Designing a minibinder for a DUF4102 domain-containing protein

Our target is a DUF4102 domain-containing protein from Comamonadaceae.

Target sequence: MLFDARAAKALKQGEHIVVQGCPGLGLEATASTKSWTYRYRSLADSAKLKQVKLGQWPAMSPAQAAAEWQAARDLREQGRDPADERKLARKALAQPVAQVYTLARLVDDYAARYLMVNREARGARNIEQRLRNAISGRESTSVAEVGRSFVYGVIEGLADRPVLAKSVKTEMAAAWRVGLESGRIPDGMPNWWAERTSHKLRSKGAVRDGKHKGTSKRVRARPGPAPSRW

Starting binder sequence: SSEEEREAKERISEAFKRYYEAYQEAKTDEEKLEAFQRLIEVFREIVDEYPSPRSEERVYRYLQFAAQAFPPDQVQSLVSEAFRPQ

Modelled complex:
Amino acid sequence: MLFDARAAKALKQGEHIVVQGCPGLGLEATASTKSWTYRYRSLADSAKLKQVKLGQWPAMSPAQAAAEWQAARDLREQGRDPADERKLARKALAQPVAQVYTLARLVDDYAARYLMVNREARGARNIEQRLRNAISGRESTSVAEVGRSFVYGVIEGLADRPVLAKSVKTEMAAAWRVGLESGRIPDGMPNWWAERTSHKLRSKGAVRDGKHKGTSKRVRARPGPAPSRW
Amino acid sequence: SSEEEREAKERISEAFKRYYEAYQEAKTDEEKLEAFQRLIEVFREIVDEYPSPRSEERVYRYLQFAAQAFPPDQVQSLVSEAFRPQ
């Protein structure tokens, strides 16, 4: 309710301010932070004081702290302990992930959500088959392990079929966007499938089926045109 | 407030992006683990600043996802220790 920003700025480590009009709400200072806290008597044992952190000043405004304080009081009116609720939520979230999000699952989601909706059935199955072929041997790899070198390796393995390589890259970039939009892939994770590959050295070693008669010139500084630019 | 939830979401996403770039550039398993530990520390700071249930859920979900890239027993205690109730 009533809050003095000058007193909050001056608050020293180990000190606190009680917020007028909001019983149990205060601002506490540590060495580096100032935190809104709610102190209250335990529902299970009224002789025991409990505390829950609501947020930090100045990022959380006094009005917002009062709203969080009221929400914590509403929980208590329902017979629920705010600190215990926080502990239960952390414990529940610490449980192992029920399923690994694999490349196979990513392709499944893309096929079900976009290919079958946005394409004729034969075209959708053809694209899906291309993607499943491209991830063959890697189906159970977690999407969390998919980085720049992984993507490069998949596309490099298709270098002798540049139209297919471009198609796989384009479709996997779209599949990754479905994963991001659905929240299955964290928002900060890059879409390496969509990254430009122009001016990269393309290497194709002298292998049996790729006996290109010493064509190691593809590892030279003059790369061919990139499959795509985003 | 919806604005502060958006700010927390953006900070979590940016921290995860920096983690993943460091993870990709790491040359040893120890360096990958160090990057994961730094992510935990940054996420703890964000949750301390924005201690809403939604922010905590997002942080745990992102850590559970990142943990898939490590042996299961290697990182479980790190996450539990960093987010132990006070």

The structures and binding effects that follow are computed rather than measured, and could be mistaken.

1. We begin with phenylalanine in place of binder Tyr60, which lies in the third helix against target Arg90 and Leu93. Following this substitution, the complex shows impaired predicted binding, so the starting design remains the parent, our best so far. The variant has no reliable placement on the target. The lost hydroxyl may matter, although no hydrogen bond from it is evident.

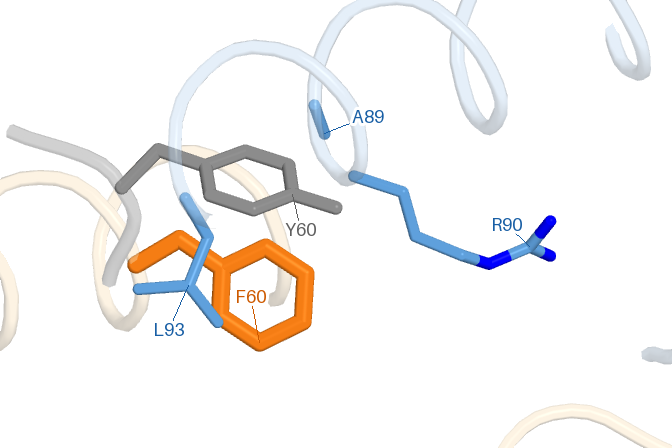
Phenylalanine in place of Tyr60 near target Arg90 and Leu93, with the old side chain gray, the new one orange and target residues blue. The close-ups each come from a single predicted structure, whose polar contacts are dashed; some don't hold up in repeat predictions, and the text doesn't count them.

2. Now take tryptophan in place of the same binder Tyr60, beside target Arg90 and Leu93. The predicted outlook for binding is negative, and we keep tyrosine. Again the docking is uncertain. Aromatic character alone seems insufficient here; perhaps tyrosine's particular shape and polar tip suit this surface.

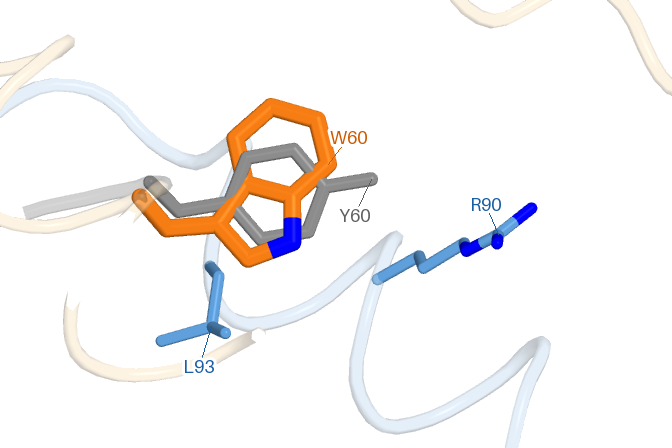
Tryptophan in place of Tyr60, overlaid on the parent's pose, with target Arg90 and Leu93.

3. Consider histidine in place of binder Phe16, a first-helix residue resting on target Pro186, Gly188 and Met189. In the prediction, this worsens binding, and the parent stands. Histidine retains only Pro186, probably because a smaller, more polar ring covers this nonpolar loop less well. Elsewhere, binder Glu4 comes close to the like charge of target Glu68.

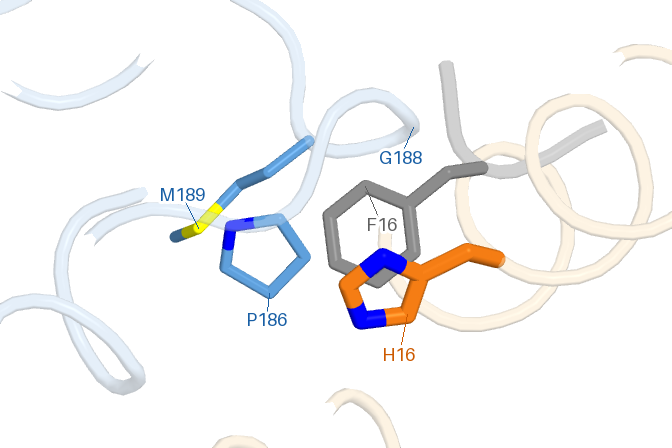
Histidine in place of Phe16, with target Pro186, Gly188 and Met189.

4. This variant has arginine in place of binder Ser13, which touches target Asp187 from the first helix. The computed verdict is roughly neutral for binding, so serine stays. Arginine contacts Asp187 and Gly188 but forms no salt bridge, while binder Lys17 loses Gly188. Placing opposite charges near each other does not guarantee that they pair.

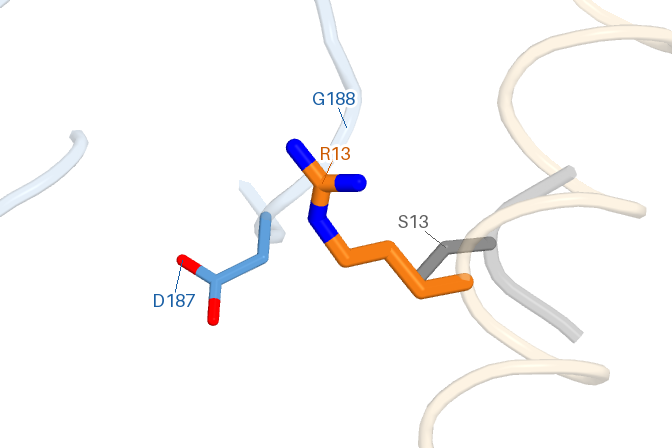
Arginine in place of Ser13, with target Asp187 and Gly188.

5. Here we have tyrosine in place of binder Gln68 and histidine in place of binder Phe83. From the third helix, Gln68 touches target Val100 and hydrogen-bonds to Ser142 and the Tyr101 backbone; Phe83, in the tail, bonds through its backbone to target Arg90. The predicted consequence for complex formation is a large loss, and neither is kept. No dependable pose emerges. A bulky ring may disrupt glutamine's hydrogen bonds, but we cannot separate the two substitutions.

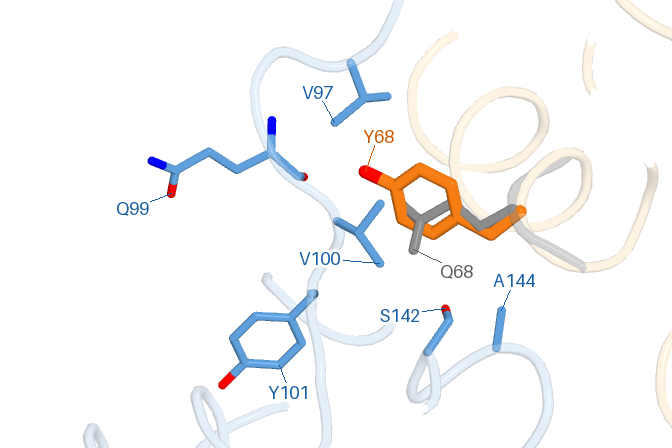
Tyrosine in place of Gln68, overlaid on the parent's pose, with target Val100, Tyr101 and Ser142.

6. Next is arginine in place of binder Glu4, which hydrogen-bonds to target Gln64 from the start of the first helix. With this substitution, the complex shows improved predicted binding, and the variant becomes the parent. Arginine lies against Gln64, while binder Asp48 gains a salt bridge to target Lys53 and binder Glu56 settles against target Arg90. Removing a negative charge near target Glu68 plausibly helps.

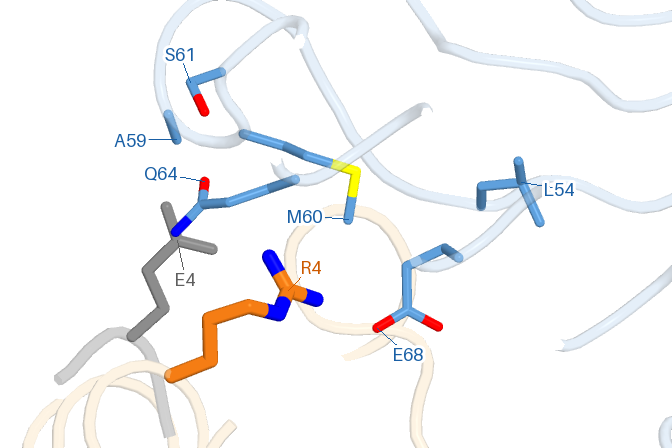
Arginine in place of Glu4, with target Ala59, Met60, Gln64 and Glu68.

7. We turn to arginine in place of binder Glu49, which ends the second helix and rests on target Ala59. The computed binding outlook is unfavorable, so glutamate stays. Arginine only grazes target Gln56 and Ala59, and binder Gln64 loses its hydrogen bond to the target Gln95 backbone. The longer, positive side chain apparently finds no useful partner.

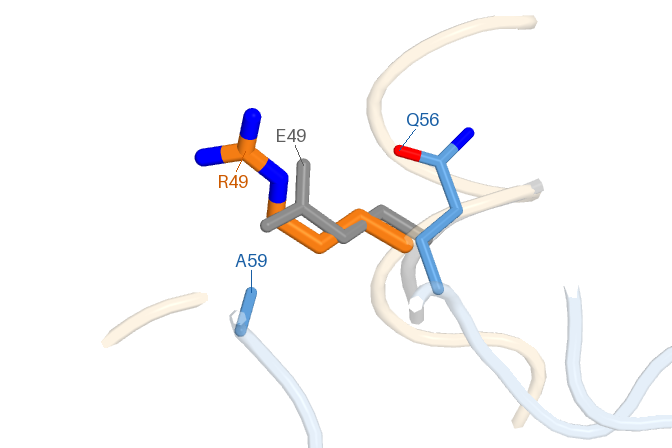
Arginine in place of Glu49, with target Gln56 and Ala59.

8. Consider valine in place of binder Ser13 together with glutamate in place of binder Gln24, both in the first helix. In the parent, Ser13 touches target Asp187, and Gln24 just brushes target Gly147 and Arg148. The pair is predicted to improve binding, and both carry forward. Valine keeps the Asp187 contact, while glutamate sits against Gly147 and hydrogen-bonds to the Arg148 backbone. A carboxylate suits exposed backbone NH groups, and valine adds nonpolar surface, so either could contribute.

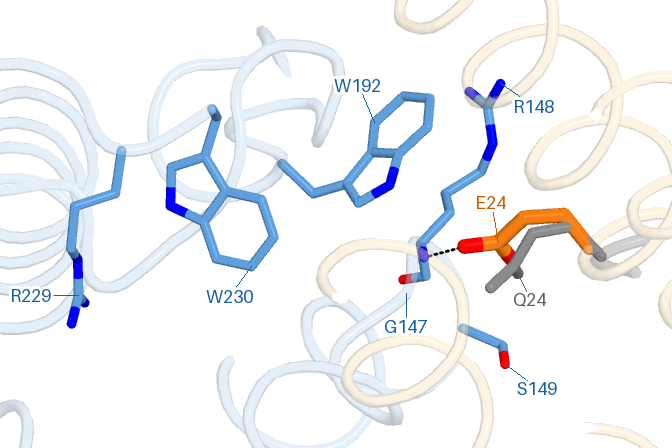
Glutamate in place of Gln24, with target Gly147, Arg148 and Ser149.

9. This variant combines tyrosine in place of binder Glu24 with arginine in place of binder Glu56. Glu24 holds the target at Gly147 and Arg148; Glu56, in the third helix, touches target Arg86 and forms a salt bridge with Arg90. The predicted verdict is strongly destabilizing for binding, and we retain both glutamates. The binder shifts, with tyrosine bonding to the target backbone at Ala144 and Val146, and arginine pairing with target Glu85 but approaching positively charged Arg80. Reversing a charge beside these arginines may be costly, though tyrosine could share the blame.

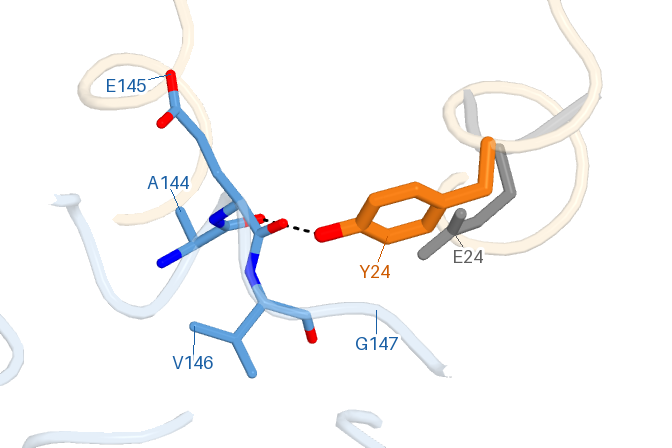
Tyrosine in place of Glu24, with the parent overlaid on the new pose, beside target Ala144, Val146 and Gly147.

10. Now we put tryptophan in place of binder Phe83, whose ring lies against target Arg90. For complex formation, the prediction is a loss, and phenylalanine stays. Tryptophan makes no lasting contact with the target, and binder Arg4 and Glu49 lose target Ala59. The larger ring may not fit where phenylalanine does.

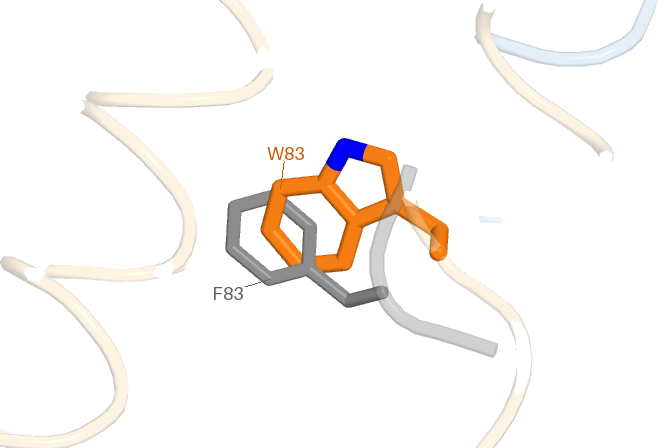
Tryptophan in place of Phe83, with the parent overlaid on the new pose and no target residue near enough to draw.

11. Take glutamine in place of binder Pro72, a loop residue without persistent target contacts. After this substitution, predicted binding is essentially unchanged, and we keep the parent. Glutamine only skims target Pro96 and Val97, suggesting that this position is too peripheral to contribute much.

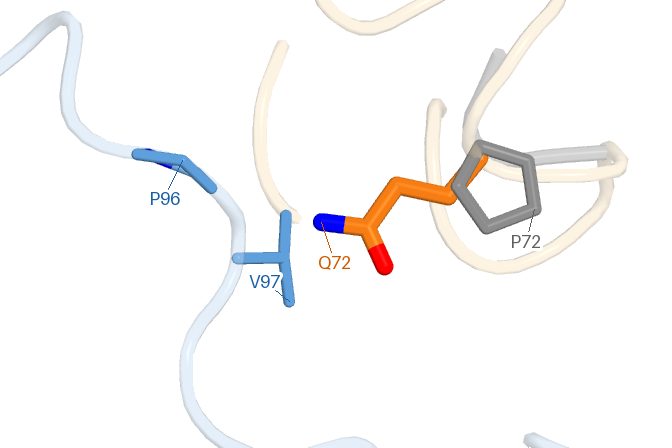
Glutamine in place of Pro72, with target Pro96 and Val97.

12. Next comes alanine in place of binder Arg4, which in the current parent touches target Met60 and hydrogen-bonds to the Ala59 backbone. The modelled binding outlook is about neutral, so arginine remains. Alanine touches target Glu68, and binder Ser2 gains a hydrogen bond to that residue. Arginine's charge and reach thus seem dispensable, and its earlier benefit may come mainly from removing glutamate.

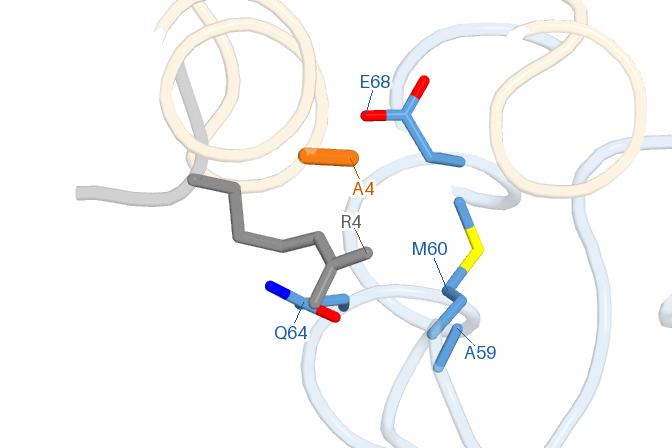
Alanine in place of Arg4, with target Ala59, Met60, Gln64 and Glu68.

13. Consider glutamate in place of binder Arg4, restoring the original residue where arginine meets target Ala59 and Met60. This is predicted to weaken binding, and arginine stays. Glutamate recovers its hydrogen bond to target Gln64, evidently without enough benefit. With arginine and alanine both faring better, the likely problem is negative charge near target Glu68.

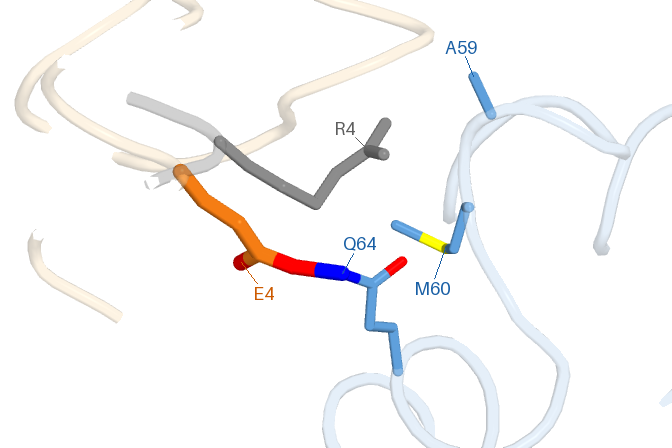
Glutamate in place of Arg4, with target Ala59, Met60 and Gln64.

14. Here we pair tryptophan in place of binder Tyr20 with lysine in place of binder Phe65. Tyr20, in the first helix, touches target Met189 and Pro190 and hydrogen-bonds to the backbone of Val146 and Gly147. Phe65, in the third, nestles among target Val143, Ala144, Pro186 and Met189. The computed verdict is severely destabilizing for binding, and neither is adopted. The variant has no trustworthy pose. Burying lysine's charge in a hydrophobic patch is probably expensive, but tryptophan's bulk may also interfere.

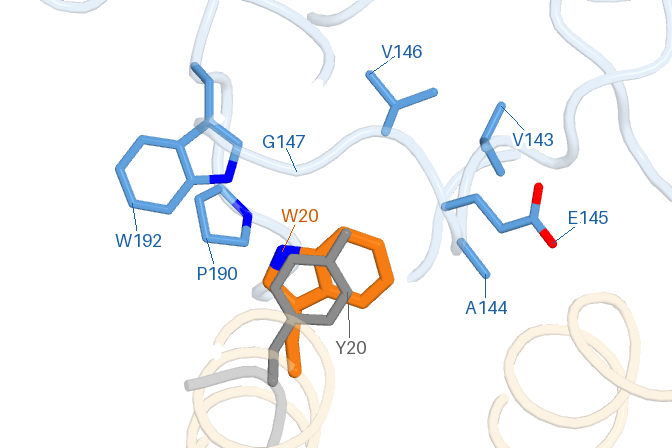
Tryptophan in place of Tyr20, with target Val146, Gly147, Pro190 and Trp192.

15. Now take tyrosine in place of binder Phe65, adding just a hydroxyl to the ring that meets target Val143, Ala144, Pro186 and Met189. The predicted consequence is a large loss of binding, so phenylalanine remains. Tyrosine keeps those contacts, touches target Ile185 and even hydrogen-bonds to the Val143 backbone. The contacts alone do not explain the loss; perhaps the hydroxyl crowds the site or is too costly to strip of water.

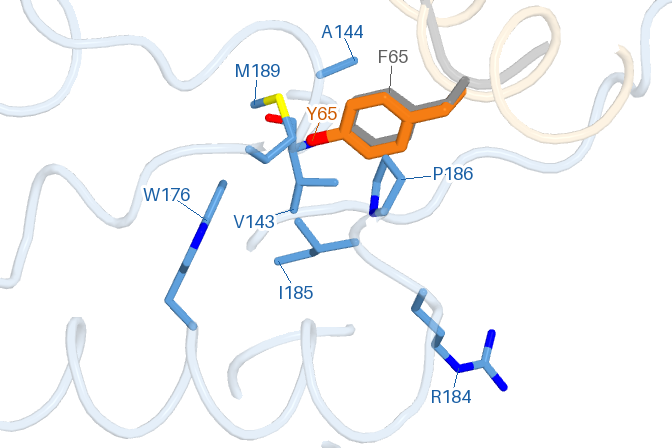
Tyrosine in place of Phe65, with target Val143, Ala144, Ile185, Pro186 and Met189.

16. We move to serine in place of binder Asp48, a second-helix residue forming a salt bridge with target Lys53. Following this substitution, the complex shows much the same predicted binding, and aspartate stays. Serine hydrogen-bonds to target Lys53 and Gln56, which plausibly makes up for the lost charge pair.

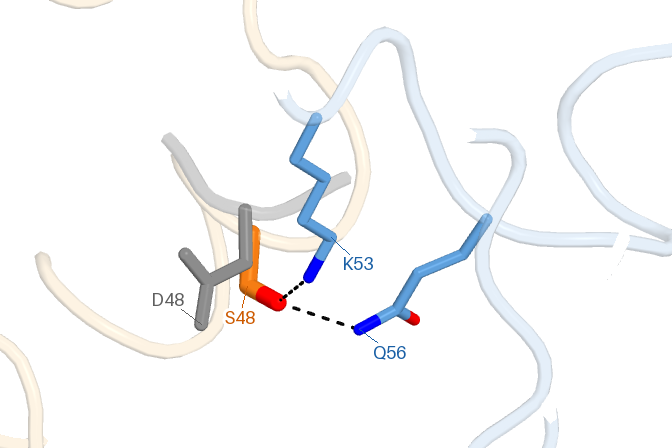
Serine in place of Asp48, with target Lys53 and Gln56.

17. This variant has tryptophan in place of binder Tyr60 and histidine in place of binder Phe65. Tyr60 now rests on target Leu93 and Ala94, while Phe65 occupies the patch around target Val143 and Met189. The predicted binding outlook is strongly negative, and the parent stands. Tryptophan touches only Leu93, histidine keeps phenylalanine's neighbors, and binder Lys9 loses its salt bridge to target Asp187. Tryptophan is already unfavorable alone in the starting design, and histidine's polarity may add to the cost.

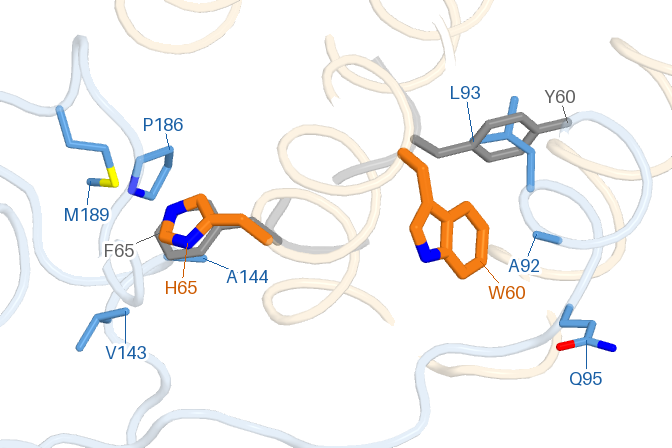
Histidine in place of Phe65 and tryptophan in place of Tyr60, with target Leu93, Val143, Ala144, Pro186 and Met189.

18. Consider glutamine in place of binder Tyr20, which meets target Met189 and Pro190 and bonds to the backbone of Val146 and Gly147. The prediction is stronger binding, and this variant becomes the parent. Glutamine keeps a hydrogen bond to Val146 and adds one to target Trp192. The pose shifts: binder Lys17 reaches target Pro190 and Trp192, and binder Tyr23 bonds to target Glu145, while binder Phe16 leaves target Pro186. The slimmer, flexible side chain may let the first helix seat more favorably.

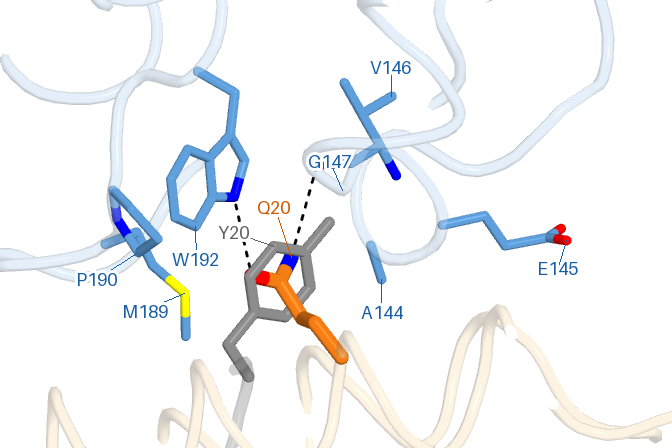
Glutamine in place of Tyr20, with target Val146, Gly147, Pro190 and Trp192.

That variant is our best overall, with arginine in place of Glu4, valine in place of Ser13, glutamine in place of Tyr20 and glutamate in place of Gln24. Its predicted binding is far better than that of the starting design, and its interface is modelled with confidence.

Final binder sequence: SSEREREAKERIVEAFKRYQEAYEEAKTDEEKLEAFQRLIEVFREIVDEYPSPRSEERVYRYLQFAAQAFPPDQVQSLVSEAFRPQ

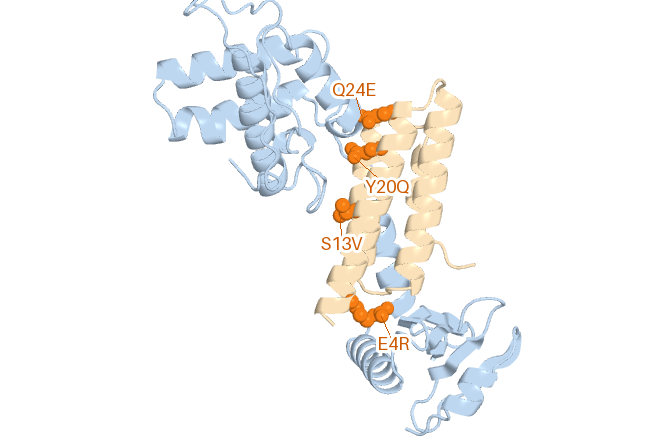
The whole final complex, with the target pale blue, the binder pale orange and side chains that differ from the start as orange spheres.

So what does this target want? The predictions favor a hydrophobic center, with binder Phe65 against target Val143, Ala144, Ile185, Pro186 and Met189, and binder Phe16 and Tyr62 alongside. They also favor binder Tyr60 on target Leu93 and binder Phe83 on target Arg90. At all these tested aromatic positions, the replacement rings fare worse, and even an added hydroxyl at position 65 is best avoided.

Around that center, the predictions favor flexible polar side chains. Binder Gln20 hydrogen-bonds to target Val146 and Trp192, binder Glu24 to the target backbone at Gly147, Ser149 and Phe150, and binder Gln68 to the target Tyr101 backbone. Binder Glu56 pairs with target Arg90, and binder Lys9 and Arg58 with target Asp187. The evidence for Glu24, Glu56 and Gln68 comes from paired substitutions, so their individual worth is less certain.

At the edges, binder positions 13, 48 and 72 appear more forgiving, and position 4 accepts arginine or alanine. What the predictions advise against there is glutamate at position 4 and arginine at position 49.